The target is the tail tube protein of an unclassified virus in the class Caudoviricetes, the tailed phages, and the sequence used may be just one domain of it.

Target sequence: MAQQRIDINSAGIYQPDSGLTYSFESTYTSDSTRTQDGVGHFTPMFTVEQLGYTATGIPVAEATKILRQIIKGKSFTLHYYSLYYGAWRDDTFYVGKGECEIGTLEDGGETLSSLKFNMTGVNPI

The site included a helical stretch from Val60 to Ile71, strand residues Val95 to Thr104 and Leu115 to Phe117, and a loop bearing Leu105, Glu106, Asp107 and Glu110. The binder was a 73-residue miniprotein.

Starting binder: DEEEEIERYRRELEEALRRASPETRRKYERLKRELERSGGRKPVKVSFDPEDLEVILLIILLFIVLFRKARRQ

Structure prediction before any mutation:
């Protein structure tokens, strides 16, 4: 049975609040245009997947595991559900944009108020 | 060991800063001052992108350990 937990570099990570957000980015050829009759003529070159991770109240220990995997290199292996392929799979991603809030380190331990980042596929679909 | 972890993060951060753009270094300096001022007692919001990712993540990791050490004292 396919694993139904999100992994980075084959390591289990703190799961996001509501799964990963999912989107596509397509690039079109430079000769894509709209003719005088208003019809768009677009030729796609490639499309990549883009996934969004959001976790609130994540323990620092768990956040550290994620952050260390993300900064090991420019890219990493993600285990995720692909809407395009209709299945759980592994592929190579890099972090595009992210943010976090370092909350107060008070009662109950060390947590980040939030960790959020986008992952962009290296390989086109 | 916290001291080993701090030294490892400092070394990695120094390496990353040597490779960093002037803009990333300025962002680093601003963030460093904000983290020091907060002392782990106020929220600090941080953004990052592919260009500054390594530096930003390393200073966050470093300050998490530094705040942990400060709390134990």
């Amino acid at each position: 049975m396919a694993q139904q937990r999100i992994d980075i570099n084959s390591a289990g990570i703190y799961q996001p609040d509501s799964g990963l957000t999912y989107s596509f980015e397509s690039t079109y050829t430079s000769d894509s245009t709209r003719t005088q009759d208003g019809v768009g003529h677009f030729t796609p070159m490639f499309t990549v997947e883009q996934l969004g991770y959001t976790a609130t109240g994540i323990p620092v220990a768990e956040a550290t595991k994620i952050l260390r995997q993300i900064i090991k290199g420019k890219s990493f292996t993600l285990h995720y559900y692909s809407l395009y392929y209709g299945a759980w799979r592994d592929d190579t991603f890099y972090v595009g944009k992210g943010e976090c809030e370092i909350g107060t380190l008070e009662d109950g331990g060390e947590t980040l108020s939030s960790l959020k980042f986008n992952m962009t596929g290296v390989n086109p679909i | 060991d916290e001291e080993e972890e701090i030294e490892r993060y400092r070394r990695e951060l120094e390496e990353a800063l040597r490779r960093a753009s002037p803009e990333t270094r300025r962002k680093y300096e601003r963030l460093k001052r904000e983290l020091e001022r907060s002392g782990g007692r106020k929220p600090v919001k941080v953004s990052f992108d592919p260009e500054d990712l390594e530096v930003i993540l390393l200073i966050i990791l470093l300050f998490i350990v530094l705040f942990r050490k400060a709390r134990r004292q």

All structures and binding effects described here were computed, and none was measured in a laboratory. Each design was made from the best one so far, called the parent, and compared with it.

The first design carried p.Arg71Met, in the binder's third helix, and its complex was predicted to hold as tightly as the parent's. Arginine had formed a salt bridge with target Glu110 and a hydrogen bond to the backbone of target Leu105. Methionine made no lasting contact, which suggested that those polar links were dispensable here. The parent stayed.

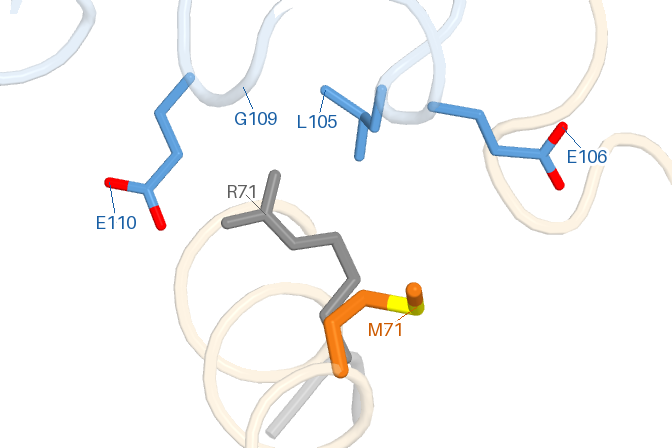
Binder p.Arg71Met beside target Leu105, Glu106, Gly109 and Glu110, with the old side chain gray, the new one orange and target residues blue. In every panel, a dashed line is a polar contact in that particular model; a bond that most other predictions lack is treated as absent in the text.

One turn back along that helix, p.Phe67Ile left predicted binding as it was. Both side chains lay against target Leu105, and binder Phe63 now joined in, while binder Arg71 lost its salt bridge. A smaller hydrophobic group apparently sufficed, but the swap was not kept.

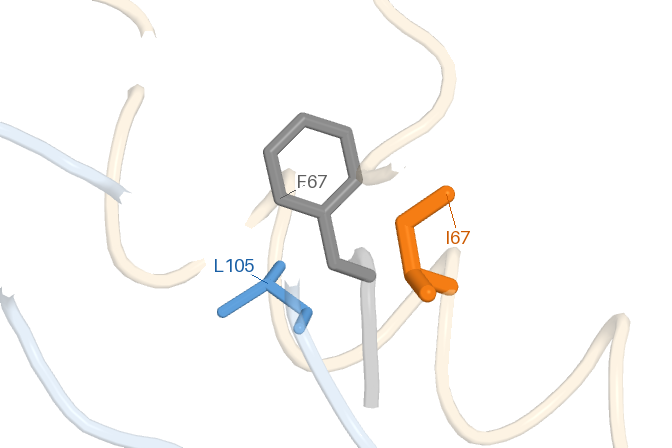
Binder p.Phe67Ile with target Leu105.

For p.Tyr9His, p.Leu35Met and p.Phe48Leu together, the computed verdict was much worse binding. In the parent, Tyr9 had rested against target Arg68, Leu35 had grazed target Ile102, and Phe48 had touched target Gly98, Glu99 and Phe117. The variant could not be placed reliably on the target, so there were no new contacts to interpret. All three swaps were dropped, with none singled out as the cause.

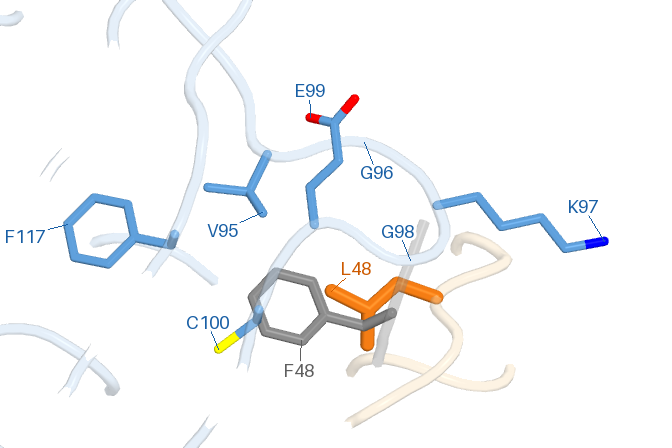
Binder p.Phe48Leu with target Val95 to Cys100 and Phe117.

Against the target, the p.Arg41Tyr design was predicted to perform on par with the parent. This binder loop position had only brushed target Thr104, and tyrosine merely brushed Thr104 and Glu106. With so little contact either way, the parent remained.

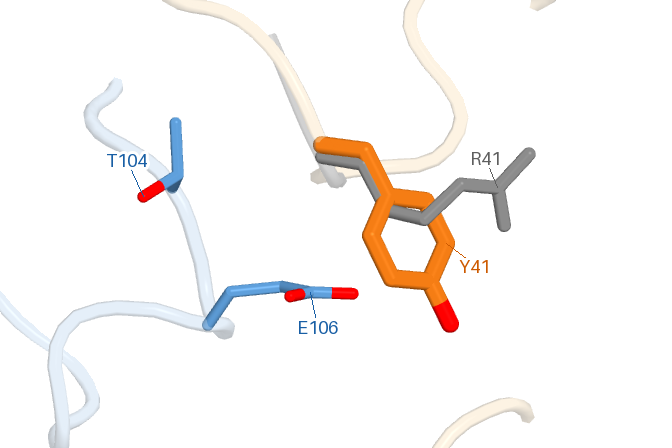
Binder p.Arg41Tyr near target Thr104 and Glu106.

With p.Val46Ile, the modelled complex was about as tight as the parent's. This residue lay in the binder's strand, which paired with the target's through backbone hydrogen bonds. Isoleucine preserved the bond to target Cys100 and added side-chain contact with Cys100 and Ile102. Binder Ile60, however, traded target Ile102 for Cys100, so the packing may simply have been redistributed. Valine stayed.

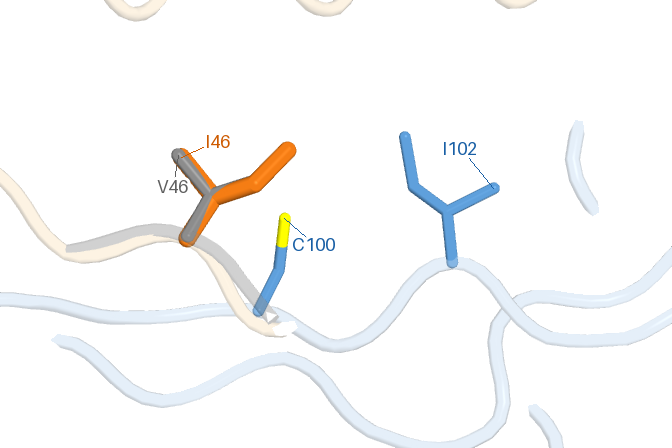
Binder p.Val46Ile with target Cys100 and Ile102.

Next along the strand, p.Ser47Val did not shift predicted binding. Serine and valine both just skimmed target Gly98 and Glu99. Side chains on a strand point to alternate faces, and this one probably faced away from the main packing. The swap was set aside.

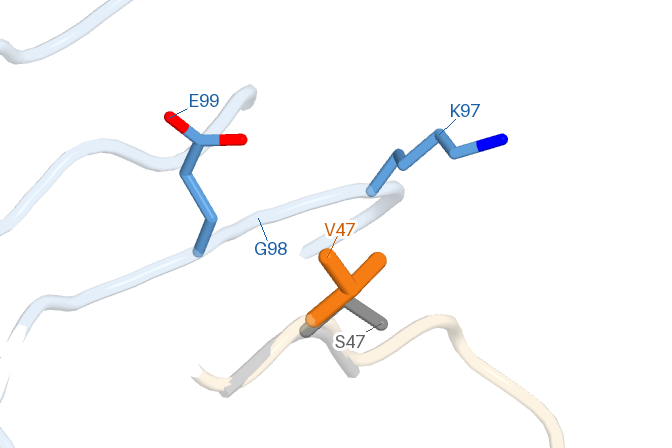
Binder p.Ser47Val near target Lys97, Gly98 and Glu99.

The verdict on p.Glu12Phe, in the binder's first helix, was no predicted change. Glutamate's salt bridge to target Arg68 disappeared, and phenylalanine found no stable partner. Binder Glu5 and Tyr9 formed polar links to that arginine instead, which may have compensated. The parent was retained.

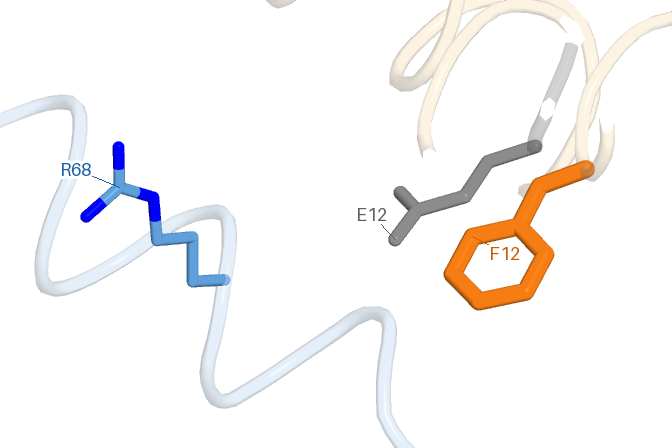
Binder p.Glu12Phe with target Arg68.

The p.Glu2Leu design was predicted to outperform the parent. Neither residue at this position near the start of the first helix made sustained contact with the target, although binder Phe48 newly reached target Leu115. The contacts did not really explain the gain, and an indirect effect on the binder's fold was only a possibility. This design became the parent.

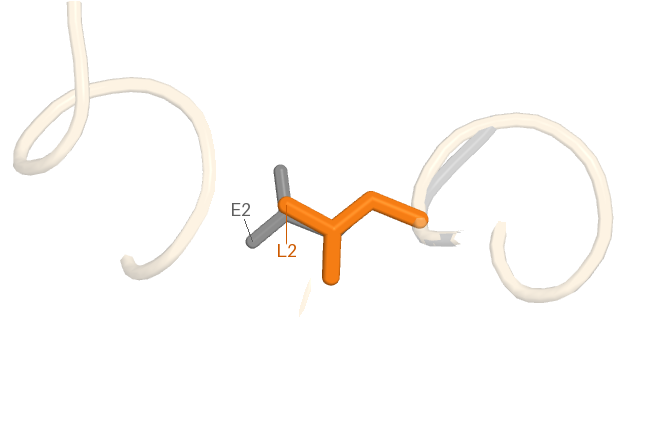
Binder p.Glu2Leu, with the old binder laid onto the new pose and no target residue close enough to draw.

The complex carrying p.Phe48Met was predicted to be tighter than the parent's. Methionine retained the strand's backbone bond to target Gly98 and the contact with Gly98 and Glu99, but exchanged target Leu115 and Phe117 for Cys100. Binder Gly40 also gained a hydrogen bond involving the backbone with target Thr104, and binder Pro50 settled against target Val95. A flexible hydrophobic chain may have let the paired strands sit together better than a rigid ring had. The swap was carried forward.

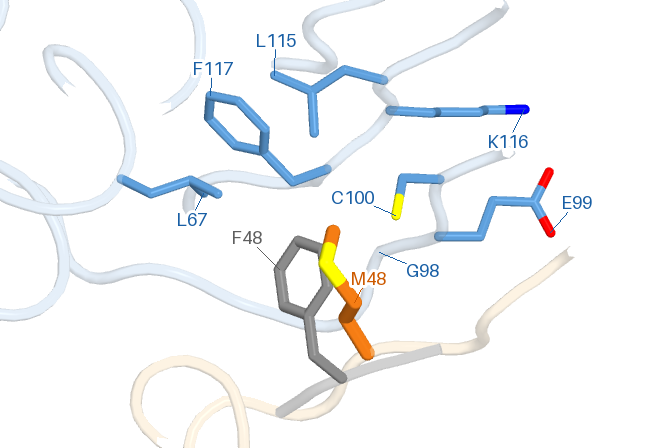
Binder p.Phe48Met among target Leu67, Gly98 to Cys100 and Leu115 to Phe117.

In the binder's loop and third helix, p.Asp49Phe, p.Leu53Gln and p.Arg68Ala together weakened predicted binding. Position 49 exchanged a salt bridge with target Lys97 for a backbone bond to target Gly96. Position 53 left the hydrophobic patch of target Ile70, Ile71 and Val95, its glutamine bonding to the backbone of target Lys74 and Gly96. Binder position 68 lost salt bridges to target Asp107 and Glu110, and alanine touched target Val60 instead. The pose shifted too, so the loss could not be assigned to one swap, and all were discarded.

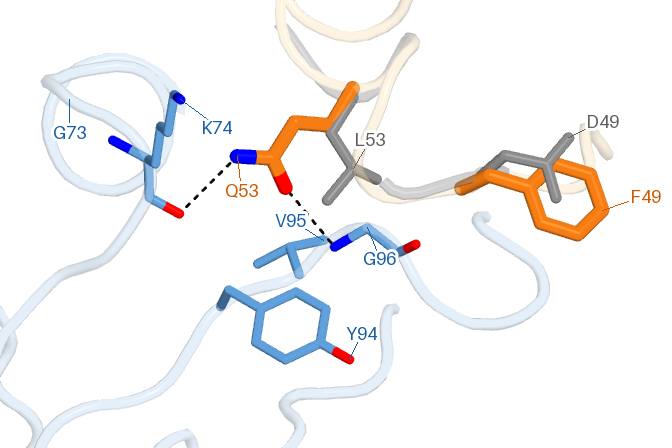
Binder p.Leu53Gln and p.Asp49Phe with target Gly73, Lys74 and Tyr94 to Gly96, the old binder laid onto the new pose.

For p.Pro43Gln, the computed verdict was weaker binding. Both residues leaned on target Glu101, though binder Leu57 lost touch with target Arg68. Proline restricts the backbone and may have held this loop ready for the strand that followed. It was retained.

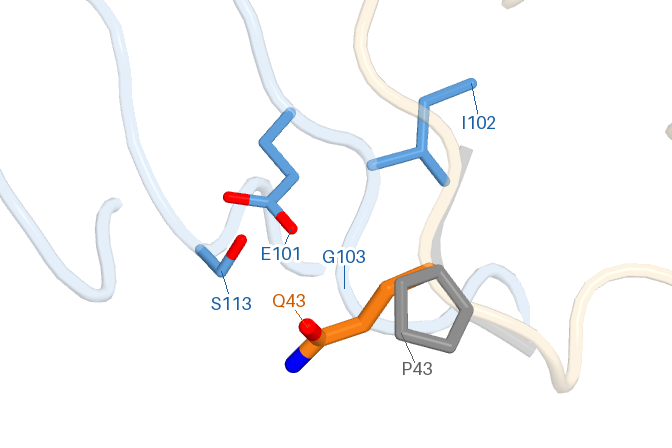
Binder p.Pro43Gln with target Glu101, Ile102, Gly103 and Ser113.

A design combining p.Leu53Met, p.Phe63Tyr and p.Ile64Met, all in the third helix, was predicted to do better than the parent. Binder Met53 kept target Ile71 and Val95 but released Ile70, and binder Met64 kept target Val60 and Glu110 but released Leu105. Position 63 had no persistent target contact before or after. The thinner set of contacts did not explain the gain, and no swap could be credited alone. All three entered the new parent.

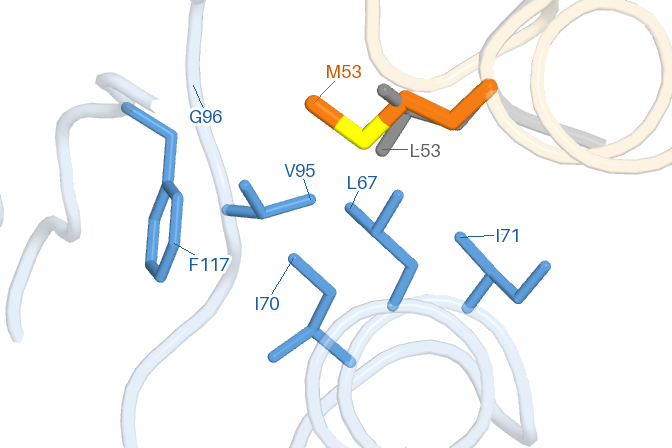
Binder p.Leu53Met with target Leu67, Ile70, Ile71, Val95, Gly96 and Phe117.

With p.Asp49Ile, p.Pro50Ile and p.Arg72Ile, the modelled complex was looser than the parent's. Binder positions 49 and 72 lost their salt bridges to target Lys97 and Asp107, respectively. Proline had lain against target Val95 and Gly96, whereas Ile50 reached target Ile70 and Ile71 and bonded to the Gly96 backbone. Binder Met53 lost target Val95. The new hydrophobic contacts apparently failed to repay the combined losses, and the parent stayed.

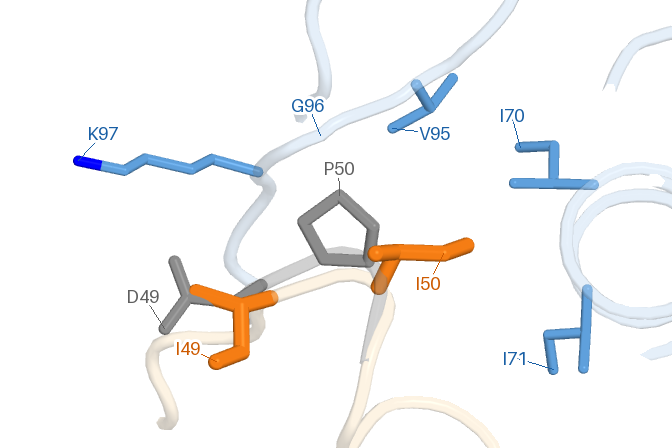
Binder p.Pro50Ile and p.Asp49Ile with target Ile70, Ile71 and Val95 to Lys97.

In the third helix, p.Met64Arg lowered predicted affinity. Arginine kept contact with target Val60 and Glu110 and added Leu105, but formed no salt bridge with the glutamate. Placing a charge beside hydrophobic residues was probably costly where isoleucine and methionine had been accommodated. Methionine was kept.

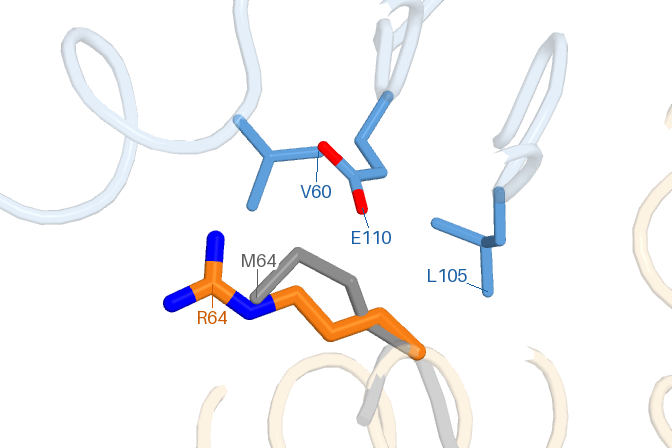
Binder p.Met64Arg with target Val60, Leu105 and Glu110.

The verdict on p.Ile60Val, one turn earlier, was a large drop in predicted binding. Isoleucine had rested on target Ile102, and valine touched both Ile102 and Cys100. Contacts moved at both ends of the binder's strand, with Pro43 leaving target Glu101 and Pro50 leaving target Val95. One missing carbon may have underfilled the interface and made it resettle. The swap was rejected.

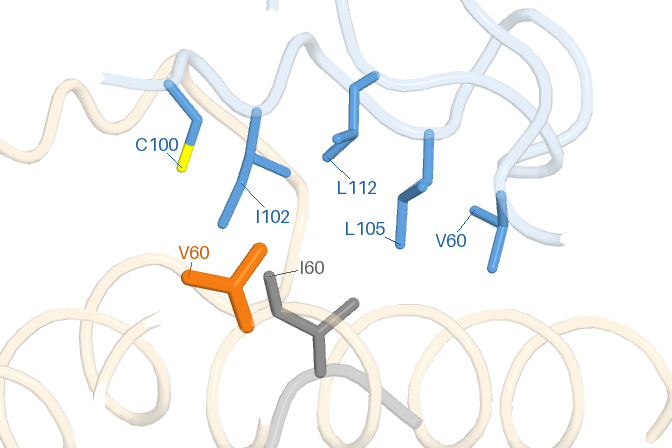
Binder p.Ile60Val among target Val60, Cys100, Ile102, Leu105 and Leu112.

The p.Lys45Tyr design was expected to bind about as well as the parent. Lysine, on the binder's strand, had lain along target Glu101, while tyrosine touched and hydrogen-bonded to target Glu99. This looked like an even trade between neighboring glutamates, and lysine remained.

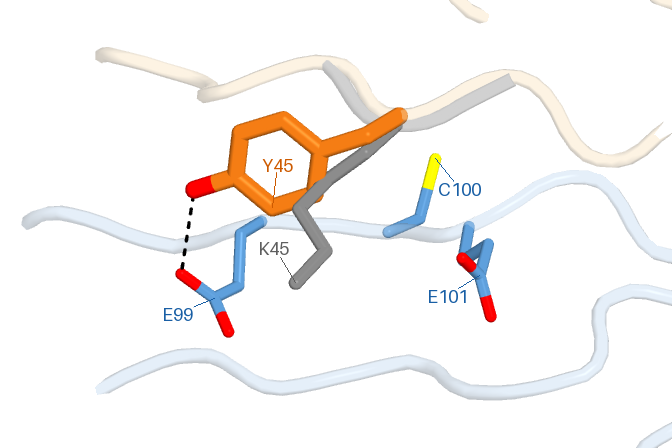
Binder p.Lys45Tyr with target Glu99, Cys100 and Glu101.

The complex with p.Phe67Trp was predicted to be far weaker than the parent's. Tryptophan still met target Leu105, but binder Arg68 lost its salt bridge to target Asp107, and binder Arg41 came away from target Glu106. Since the smaller isoleucine had been tolerated in an earlier parent, the larger ring plausibly crowded this target loop. Phenylalanine stayed.

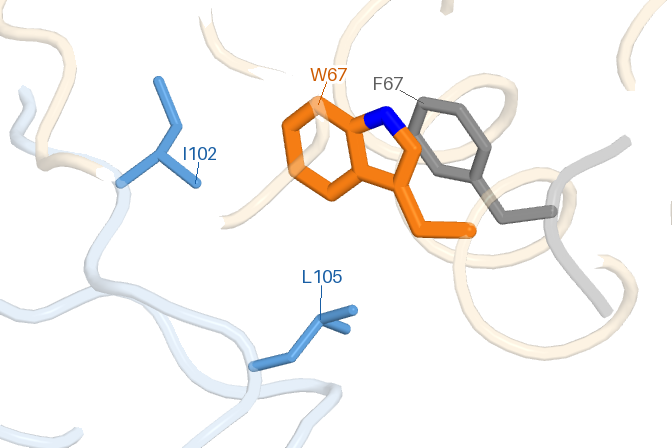
Binder p.Phe67Trp with target Ile102 and Leu105.

In the binder's second helix, p.Leu35Met left predicted binding level. Leucine had grazed target Ile102 and Leu105, and methionine pressed more closely on Ile102. Binder Arg71 gained a salt bridge to target Glu110, while binder Arg68 and Arg72 lost theirs to target Asp107. The swap was not kept, but its neutrality hinted that p.Tyr9His or p.Phe48Leu had mattered more in the earlier triple design.

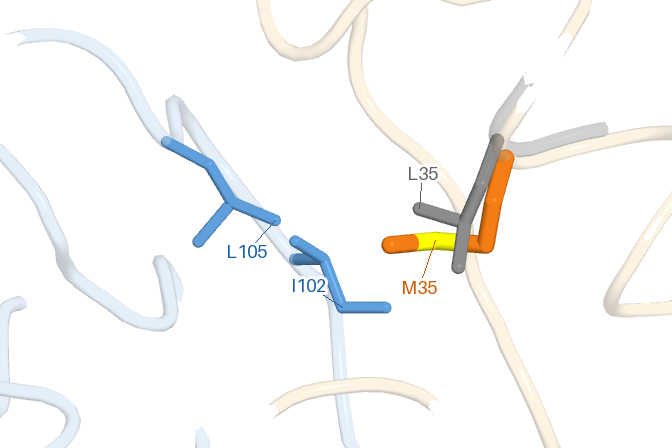
Binder p.Leu35Met with target Ile102 and Leu105.

The best design overall carried p.Glu2Leu, p.Phe48Met, p.Leu53Met, p.Phe63Tyr and p.Ile64Met. It was predicted to bind far better than the starting binder, with a confidently modelled interface.

Final binder: DLEEEIERYRRELEEALRRASPETRRKYERLKRELERSGGRKPVKVSMDPEDMEVILLIILLYMVLFRKARRQ

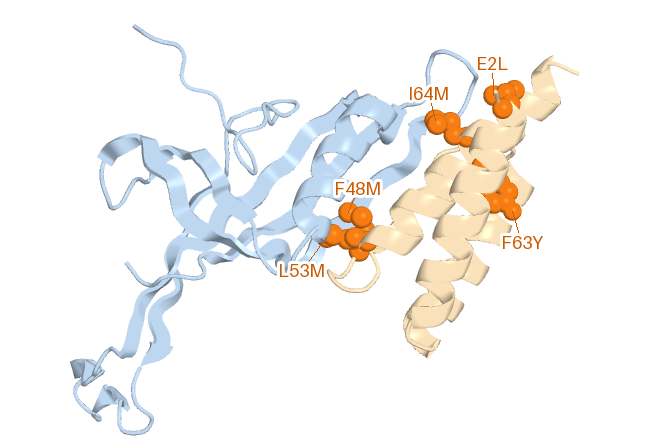
The final complex, with the target pale blue, the binder pale orange and side chains differing from the start as orange spheres.

For this target, the predictions favored a binder strand whose positions 44, 46 and 48 paired with the backbone of target Ile102, Cys100 and Gly98. They preferred methionine to phenylalanine at 48 and proline to glutamine at 43, while positions 45 and 47 were permissive. They also favored a hydrophobic helix face on the binder: Met53 against target Ile71 and Val95, Leu57 against Thr64 and Leu67, Ile60 against Ile102, Met64 against Val60, and phenylalanine or isoleucine at 67 against Leu105. Leu2 helped without touching the target.

Around the edge, the best model paired binder Asp49 with target Lys97, and binder Arg68 and Arg72 with the target's acidic loop, although those binder charges were only ever replaced alongside other swaps. Binder Glu12 and Arg71 could each be replaced without predicted cost. The clearest single changes to avoid in the binder were shrinking Ile60 to valine, enlarging Phe67 to tryptophan and, to a lesser degree, putting arginine at 64 or glutamine at 43.